# Side-chain swaps in a nanobody against a bacterial nucleotidyltransferase domain protein

The target is a bacterial polymerase beta nucleotidyltransferase domain-containing protein.

Target sequence: MNQFGISDKSFQLLLDTFIHYTQVEEVILFGSRAKGNYKKGSDIDLAIKGKECSASLALTLQSYINEELPIPYTVDVIDYNSLNHKELKEHIDRVGIKFYKR

Starting nanobody, numbered sequentially along the chain: QVQLVESGGGLVQPGGSLRLSCVASGFDDDDGGVQIYGWFRQAPGKEREGLSRIVVTVVILTSYSDSVKGRFTISRDNAKNTVYLQMNSLKPEDTAVYYCARGKGLILDESDYDYWGQGTQVTVSS

Predicted complex (target, then binder):
């Protein structure tokens, strides 16, 4: 169990997913797990970055992760560049932790 | 310009220990990207076999094949750009050329690794 409350096995499965999608240049962990105030049932909140990323890709990744991976977490995946919400972008910029970079 | 260089091989008696080193140079690791190193070995007449892997990112992840789990330990010294394989309780069947590799894959399969060292010989014999 790492500092984000994510098991090594689950962390490895998430990394493997992003490694195989070359459109994803960077993944940012945000939300309560990035701030360190998460609860046992908290979501894993991830933002993907990359010139070839899209909201559609984020939804595809989210569905794959939640439906196909044997992890005991609910994972939210959003596309950073598709965000219109200023407050969420500022949160990610301020507290986001580099989860993965290609 | 990128290079992986193994060292630390040699002759050892059954039950003994060796520590292999793999020095990595020329890789651009300053951008916070993921680093994946593996140890493999190849005995005469056999296919190359994956032994252990270390994934360096915001956390450190390690994994081992069943054949070496509990006897071998992979580690990394970030200051020296060096990956180690500590091998304990060595057996004659551990005799092989040992290779360090760097790649992108999360499994112990040689096709997932792009860069390879030249290998170091380990011989376990009385």
């Amino acid at each position: 169990m790492n500092q984000f409350g994510i098991s090594d096995k689950s962390f490895q499965l998430l990394l493997d997913t992003f490694i195989h999608y070359t459109q994803v240049e960077e993944v940012i962990l945000f939300g309560s797990r990035a701030k360190g105030n998460y609860k046992k049932g908290s979501d894993i909140d991830l933002a993907i970055k990359g010139k070839e990323c899209s909201a559609s890709l984020a939804l595809t990744l989210q569905s794959y992760i939640n439906e196909e991976l044997p992890i005991p977490y609910t994972v939210d995946v959003i596309d950073y560049n598709s965000l219109n919400h200023k407050e969420l972008k500022e949160h990610i910029d301020r507290v986001g932790i580099k989860f993965y970079k290609r | 310009q990128v290079q992986l260089v193994e060292s630390g091989g040699g002759l050892v008696q059954p039950g003994g220990s060796l520590r292999l080193s793999c020095v990595a140079s020329g890789f651009d690791d300053d951008d916070g990207g993921v680093q994946i190193y593996g140890w493999f070995r190849q005995a005469p007449g056999k296919e190359r076999e994956g032994l252990s892997r270390i994934v360096v990112t915001v956390v450190i992840l390690t994994s081992y094949s069943d054949s070496v789990k509990g006897r071998f330990t992979i580690s990394r010294d970030n200051a020296k750009n060096t990956v180690y394989l500590q091998m304990n309780s060595l057996k004659p069947e551990d005799t092989a050329v040992y290779y360090c590799a760097r790649g992108k894959g999360l499994i112990l399969d040689e096709s997932d690794y792009d860069y390879w060292g030249q290998g170091t010989q380990v011989t376990v014999s009385s």

All structures and binding outcomes here are computational predictions, and none has been measured.

## K104I

The first candidate puts isoleucine in place of the binder's Lys104, a CDR3 residue that only grazes the target's Ile19. It ranks lower than the starting design, which remains the reference. The model cannot place this candidate reliably, so contacts do not explain why a hydrophobic side chain fails to help beside Ile19.

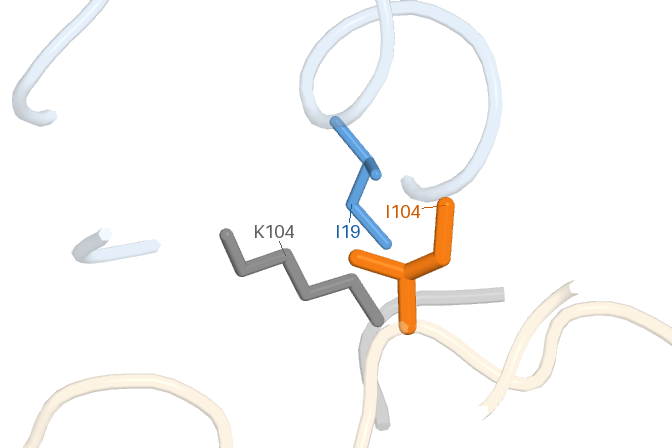
K104I beside target Ile19, with the old side chain in gray, the new one in orange and the target in blue. Throughout, dashed lines are the polar contacts of just the one model drawn; the description keeps to bonds found in a majority of the models.

## G32L and L106I

In the binder's CDR1, Gly32 brushes the target's Lys98 and Lys101, while Leu106 in CDR3 rests against Gln12, Leu15, Asp16 and Ile19 on a target helix. Swapping them for leucine and isoleucine, respectively, is expected to reduce affinity. No dependable pose emerges. Lost glycine flexibility or a poorer fit from branching near the backbone at 106 could each be responsible.

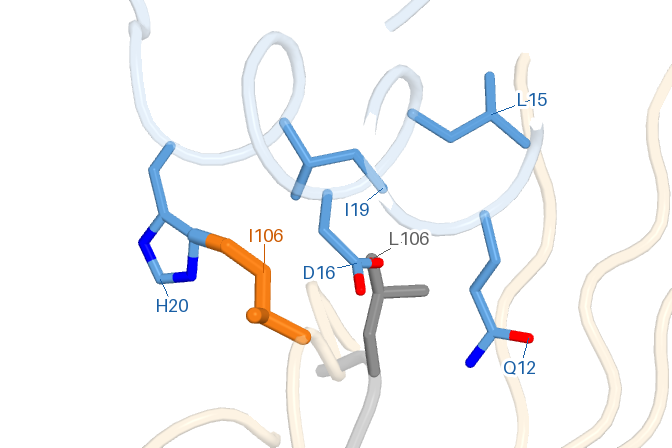
L106I with target Gln12, Leu15, Asp16, Ile19 and His20.

## G33S

The binder's Gly33, in CDR1, makes only marginal contact with target Lys101. With serine here, the candidate ranks far higher and becomes the reference. Ser33 forms a hydrogen bond to the backbone of Arg102, the target's last residue, while binder Leu106 loses its packing against Gln12. The new bond probably helps fasten CDR1 to the end of the target chain, and serine may also make the loop less floppy.

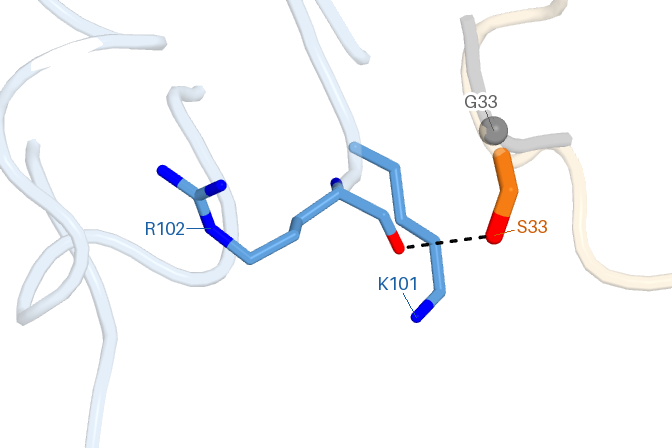
G33S with target Lys101 and Arg102.

## L61R

Leu61 in the binder's CDR2 lies against Asp8 and Gln12 of the target helix. The arginine candidate is predicted to bind far more weakly and is set aside. Although arginine could in principle pair with Asp8, no trustworthy complex is obtained. The site may need leucine's compact nonpolar surface more than a complementary charge.

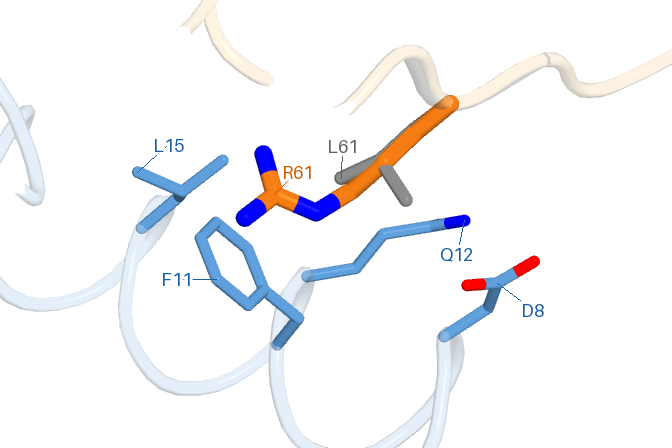
L61R laid onto the earlier design's pose, with target Asp8, Phe11, Gln12 and Leu15.

## S33R and V59I

This candidate changes binder Ser33, which bonds to the backbone of target Arg102, and CDR2's Val59, which sits against target Asn2 and Phe11. It is superior by the score, and both swaps carry forward.

Arg33 keeps the backbone bond and adds packing against Arg102, despite lying near the like charge of target Lys101. Ile59 has the same partners as valine, and binder Leu106 regains its contact with Gln12. Arginine's longer side chain plausibly supplies useful contact surface, though this pair alone cannot assign the credit.

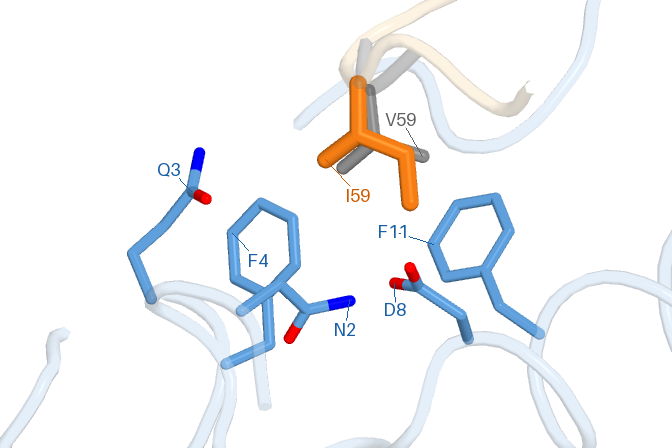
V59I with target Asn2, Gln3, Phe4, Asp8 and Phe11.

## I59V

Binder Ile59, in contact with target Asn2 and Phe11, returns to valine while Arg33 stays. The candidate ranks about level with the reference, which keeps Ile59. Valine touches the same two residues, so the extra carbon appears to matter little. This points to S33R as the source of the preceding gain.

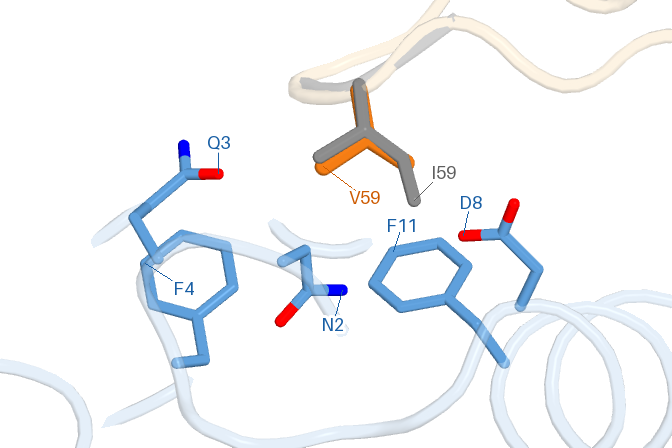
I59V with target Asn2, Gln3, Phe4, Asp8 and Phe11.

## T57I and V58I

Two neighbors in the binder's CDR2 become isoleucine: Thr57, which hydrogen-bonds to the backbone of target Phe99, and Val58, which nestles against target Phe4, Phe11 and Ile97. The candidate ranks far lower, and neither swap is kept. Its binding pose is uncertain. Isoleucine has no hydroxyl to offer the target strand at 57 and may crowd the aromatic rings at 58, but the two effects cannot be separated.

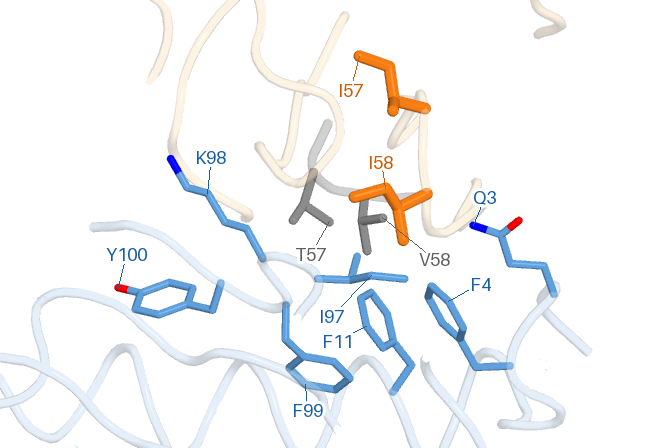
T57I and V58I with target Phe4, Phe11 and Ile97 through Tyr100.

## V58T

Here binder Val58 alone changes, exchanging a methyl group for a hydroxyl beside target Phe4, Phe11 and Ile97. The swap is expected to reduce affinity sharply, and valine stays. The model finds no convincing placement. Because threonine is nearly the same shape as valine, the likely cost is burying a polar group in a hydrophobic patch.

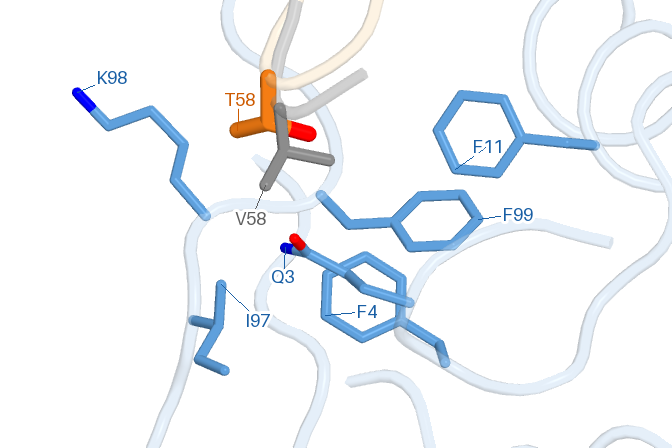
V58T among target residues including Phe4, Phe11 and Ile97.

## D31A and L106V

Asp31 in the binder's CDR1 makes a backbone hydrogen bond to target Lys98, and binder Leu106 spans Gln12, Leu15, Asp16 and Ile19 on the helix. Shortening them to alanine and valine gives a candidate that is far inferior by the score and is dropped. With no reliable structure, the cause stays open. Valine may not reach across the helix, and losing aspartate may weaken attraction to the nearby target lysines.

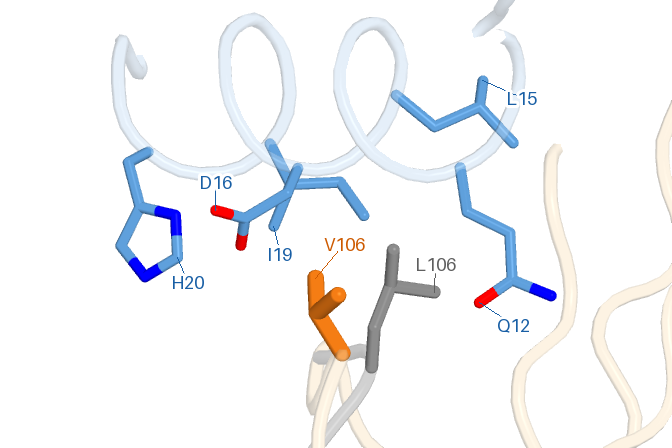
L106V with target Gln12, Leu15, Asp16, Ile19 and His20.

## I59M

Methionine replaces the binder's Ile59, next to target Asn2 and Phe11. This candidate is predicted to bind much more weakly, leaving the reference unchanged. Met59 still meets both residues, so the contacts do not account for the loss. Valine and isoleucine both branch at the beta carbon, and they may brace CDR2 in a way that flexible methionine cannot.

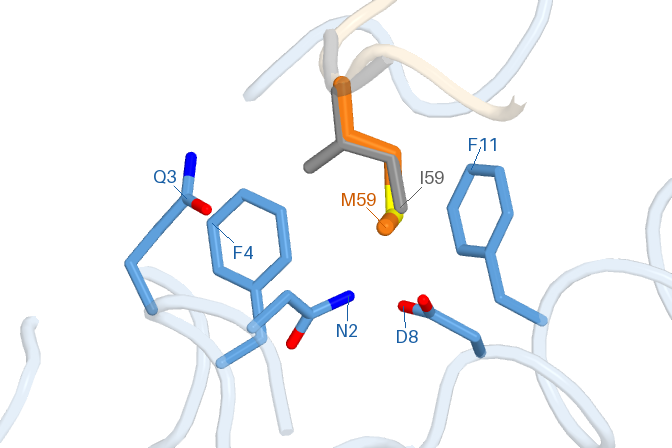
I59M with target Asn2, Gln3, Phe4, Asp8 and Phe11.

## R33Y and V34Y

Tyrosines replace two CDR1 residues. Binder Arg33 lies against target Arg102 and bonds to its backbone, close to Lys101. Binder Val34 contacts target Tyr100 and shares a main-chain hydrogen bond with Lys101. The pair ranks far lower and is discarded. No clear pose is predicted. Bulky rings could disrupt the close backbone pairing, though either swap might do the damage alone.

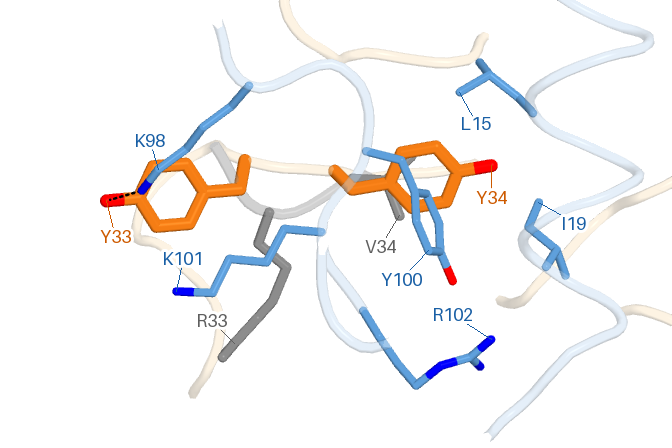
R33Y and V34Y with target Leu15, Ile19, Lys98 and Tyr100 through Arg102.

## I36F and K104G

The binder's Ile36 in CDR1 and Lys104 in CDR3 each just skim target Ile19. With phenylalanine at 36 and glycine at 104, the candidate is markedly inferior by the score, and the reference holds. The complex is too uncertain to interpret. Such light original contacts explain little, so these residues may matter more for supporting the binder's own loops.

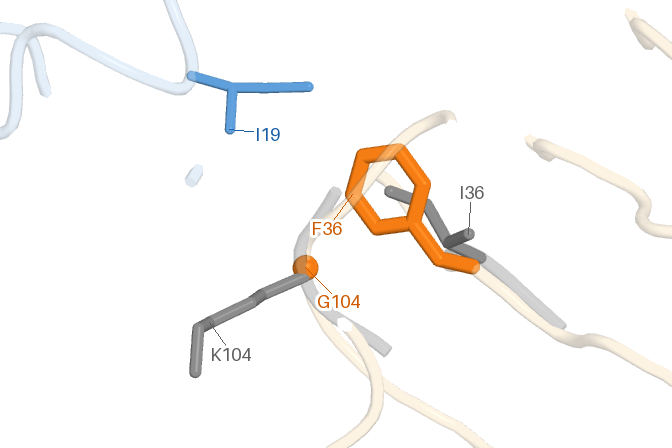
I36F and K104G with target Ile19.

## I59V and I107G

Binder Ile59, against target Asn2 and Phe11, becomes valine, and Ile107, a CDR3 residue with no persistent target contact, becomes glycine. The candidate is predicted to bind more tightly and takes over as the reference.

Val59 keeps the same partners, and Gly107 makes no lasting contact either. Since I59V alone is neutral in the same background, I107G probably supplies the gain. The contacts do not show how, but glycine may let the loop settle more comfortably around the adjacent Leu106.

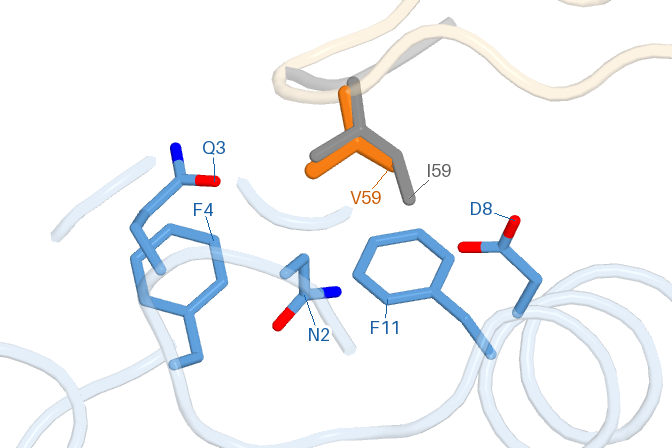
I59V beside target Asn2, Gln3, Phe4, Asp8 and Phe11.

## D31H and V58F

Histidine replaces binder Asp31, which has a backbone bond to target Lys98, and phenylalanine replaces binder Val58, now resting on target Phe4 and Phe11. Together they are expected to reduce affinity greatly, and neither is retained. The model settles on no credible arrangement. Phenylalanine may be too large for the space valine fills, although removing the negative charge at 31 could also contribute.

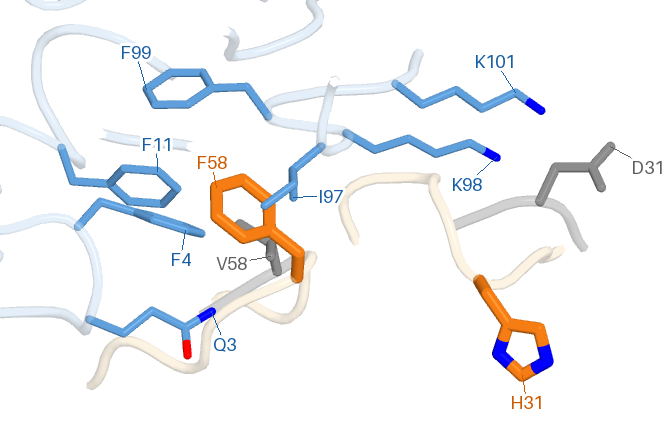
D31H and V58F with target residues including Phe4, Phe11, Lys98 and Lys101.

## G32M and R53H

Binder Gly32, in faint contact with target Lys101, becomes methionine. Arg53 in CDR2, which hydrogen-bonds to target Gln12, becomes histidine. The candidate ranks far lower and is not carried forward.

Several contacts appear: binder Met32 meets target Lys98, Arg33 meets target Lys101, and Thr57 meets target Phe11. However, His53 has no stable contact with the target, and binder Asp31 loses its backbone bond to Lys98. The added packing apparently cannot repay the lost hydrogen bonds, though neither swap is tested alone.

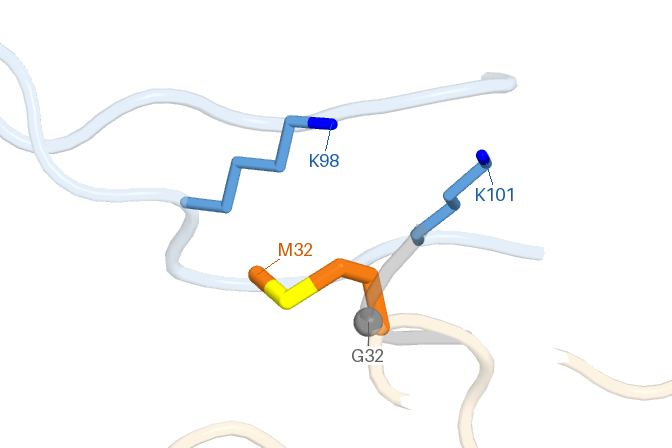
G32M with target Lys98 and Lys101.

## V59I and L106T

Isoleucine replaces binder Val59, beside target Asn2 and Phe11, while threonine replaces binder Leu106, over Gln12, Leu15, Asp16 and Ile19. This candidate is predicted to bind far more weakly, so the reference stands.

Thr106 touches and hydrogen-bonds to target Asp16 but gives up the other helix contacts. Ile59 retains only Phe11, and binder Asp31 loses its bond to Lys98. Given the earlier tolerance for isoleucine at 59, uncovering the target's nonpolar Leu15 and Ile19 is the likelier cause.

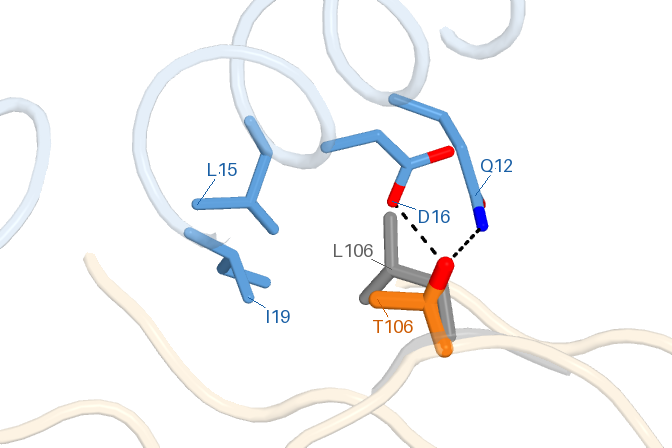
L106T with target Gln12, Leu15, Asp16 and Ile19.

## V59I and L106V

Binder Val59, next to target Asn2 and Phe11, again becomes isoleucine, this time with valine replacing Leu106 on the target helix. The candidate is inferior by the score and is not adopted. Ile59 adds target Phe4 to its partners, but Val106 reaches only Asp16. Hydrophobic character alone seems insufficient at 106, where leucine's length is probably needed to reach Leu15 and Ile19.

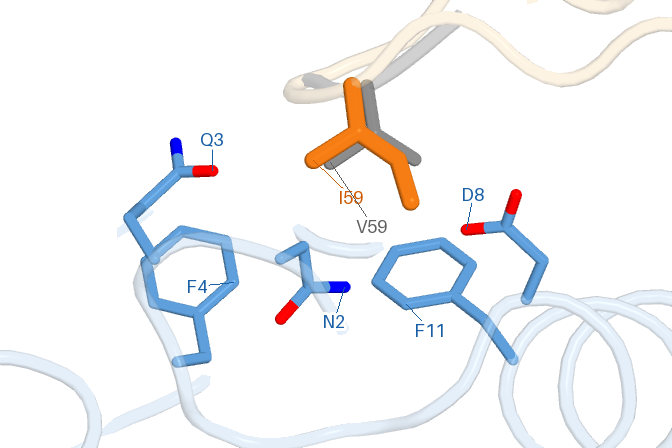
V59I beside target Asn2, Gln3, Phe4, Asp8 and Phe11.

## K104I and L106T

Both swaps fall in the binder's CDR3, where Lys104 lightly touches target Ile19 and Leu106 covers target Gln12, Leu15, Asp16 and Ile19. The candidate ranks far lower than the reference. Ile104 still only grazes Ile19. Thr106 hydrogen-bonds to Gln12 and Asp16 and leans on Gln12, but leaves Leu15 and Ile19. Polar bonds appear to be a poor substitute for that packing, although K104I, unfavorable alone earlier, may share the blame.

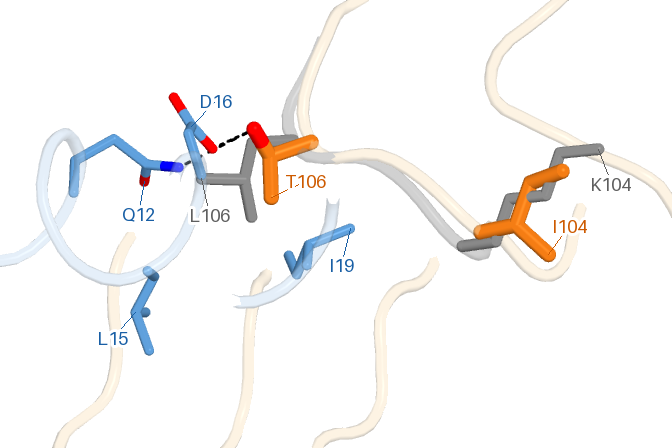
K104I and L106T with target Gln12, Leu15, Asp16 and Ile19.

## The final design: G33R and I107G

The best design overall is the candidate produced by I59V and I107G. Position 59 is back to its original valine, so only G33R and I107G distinguish it from the start. It ranks far higher than the starting nanobody, and its interface is predicted with confidence.

Final sequence: QVQLVESGGGLVQPGGSLRLSCVASGFDDDDGRVQIYGWFRQAPGKEREGLSRIVVTVVILTSYSDSVKGRFTISRDNAKNTVYLQMNSLKPEDTAVYYCARGKGLGLDESDYDYWGQGTQVTVSS

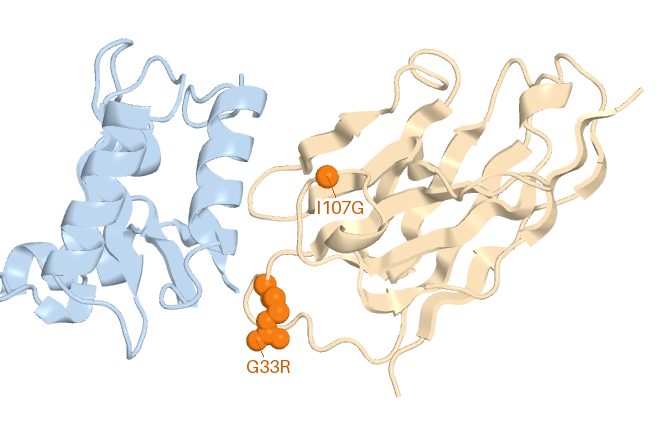
The whole final complex, with the target in pale blue, the binder in pale orange and side chains that differ from the start as orange spheres.

## What this target wants from a binder

The predictions favor closely sized aliphatic side chains against the target's helix and N-terminal loop. Binder Leu106 covers Leu15 and Ile19, and every candidate with isoleucine, valine or threonine there ranks lower, though always alongside another swap. Position 58 favors valine against target Phe4 and Phe11, position 59 accepts valine or isoleucine, and position 61 favors leucine against Asp8 and Gln12.

Along the target's C-terminal strand and tail, the predictions favor hydrogen bonds involving the backbone: binder Asp31 to Lys98, Thr57 to Phe99, Val34 to Lys101 and Arg33 to Arg102. At 33, serine improves on glycine, and arginine, which adds packing, does better still. Binder Arg53 contributes a bond to the helix at Gln12. At the edge of the interface, lysine at 104 and glycine at 32 and 107 are worth keeping.

The predictions argue against a polar residue at 58, methionine at 59, arginine at 61 and a shorter side chain at 106. Paired swaps also suggest avoiding aromatic bulk at 33, 34, 36 and 58. New contacts are not expected to help when they cost the existing hydrogen bonds or the hydrophobic cover on the helix.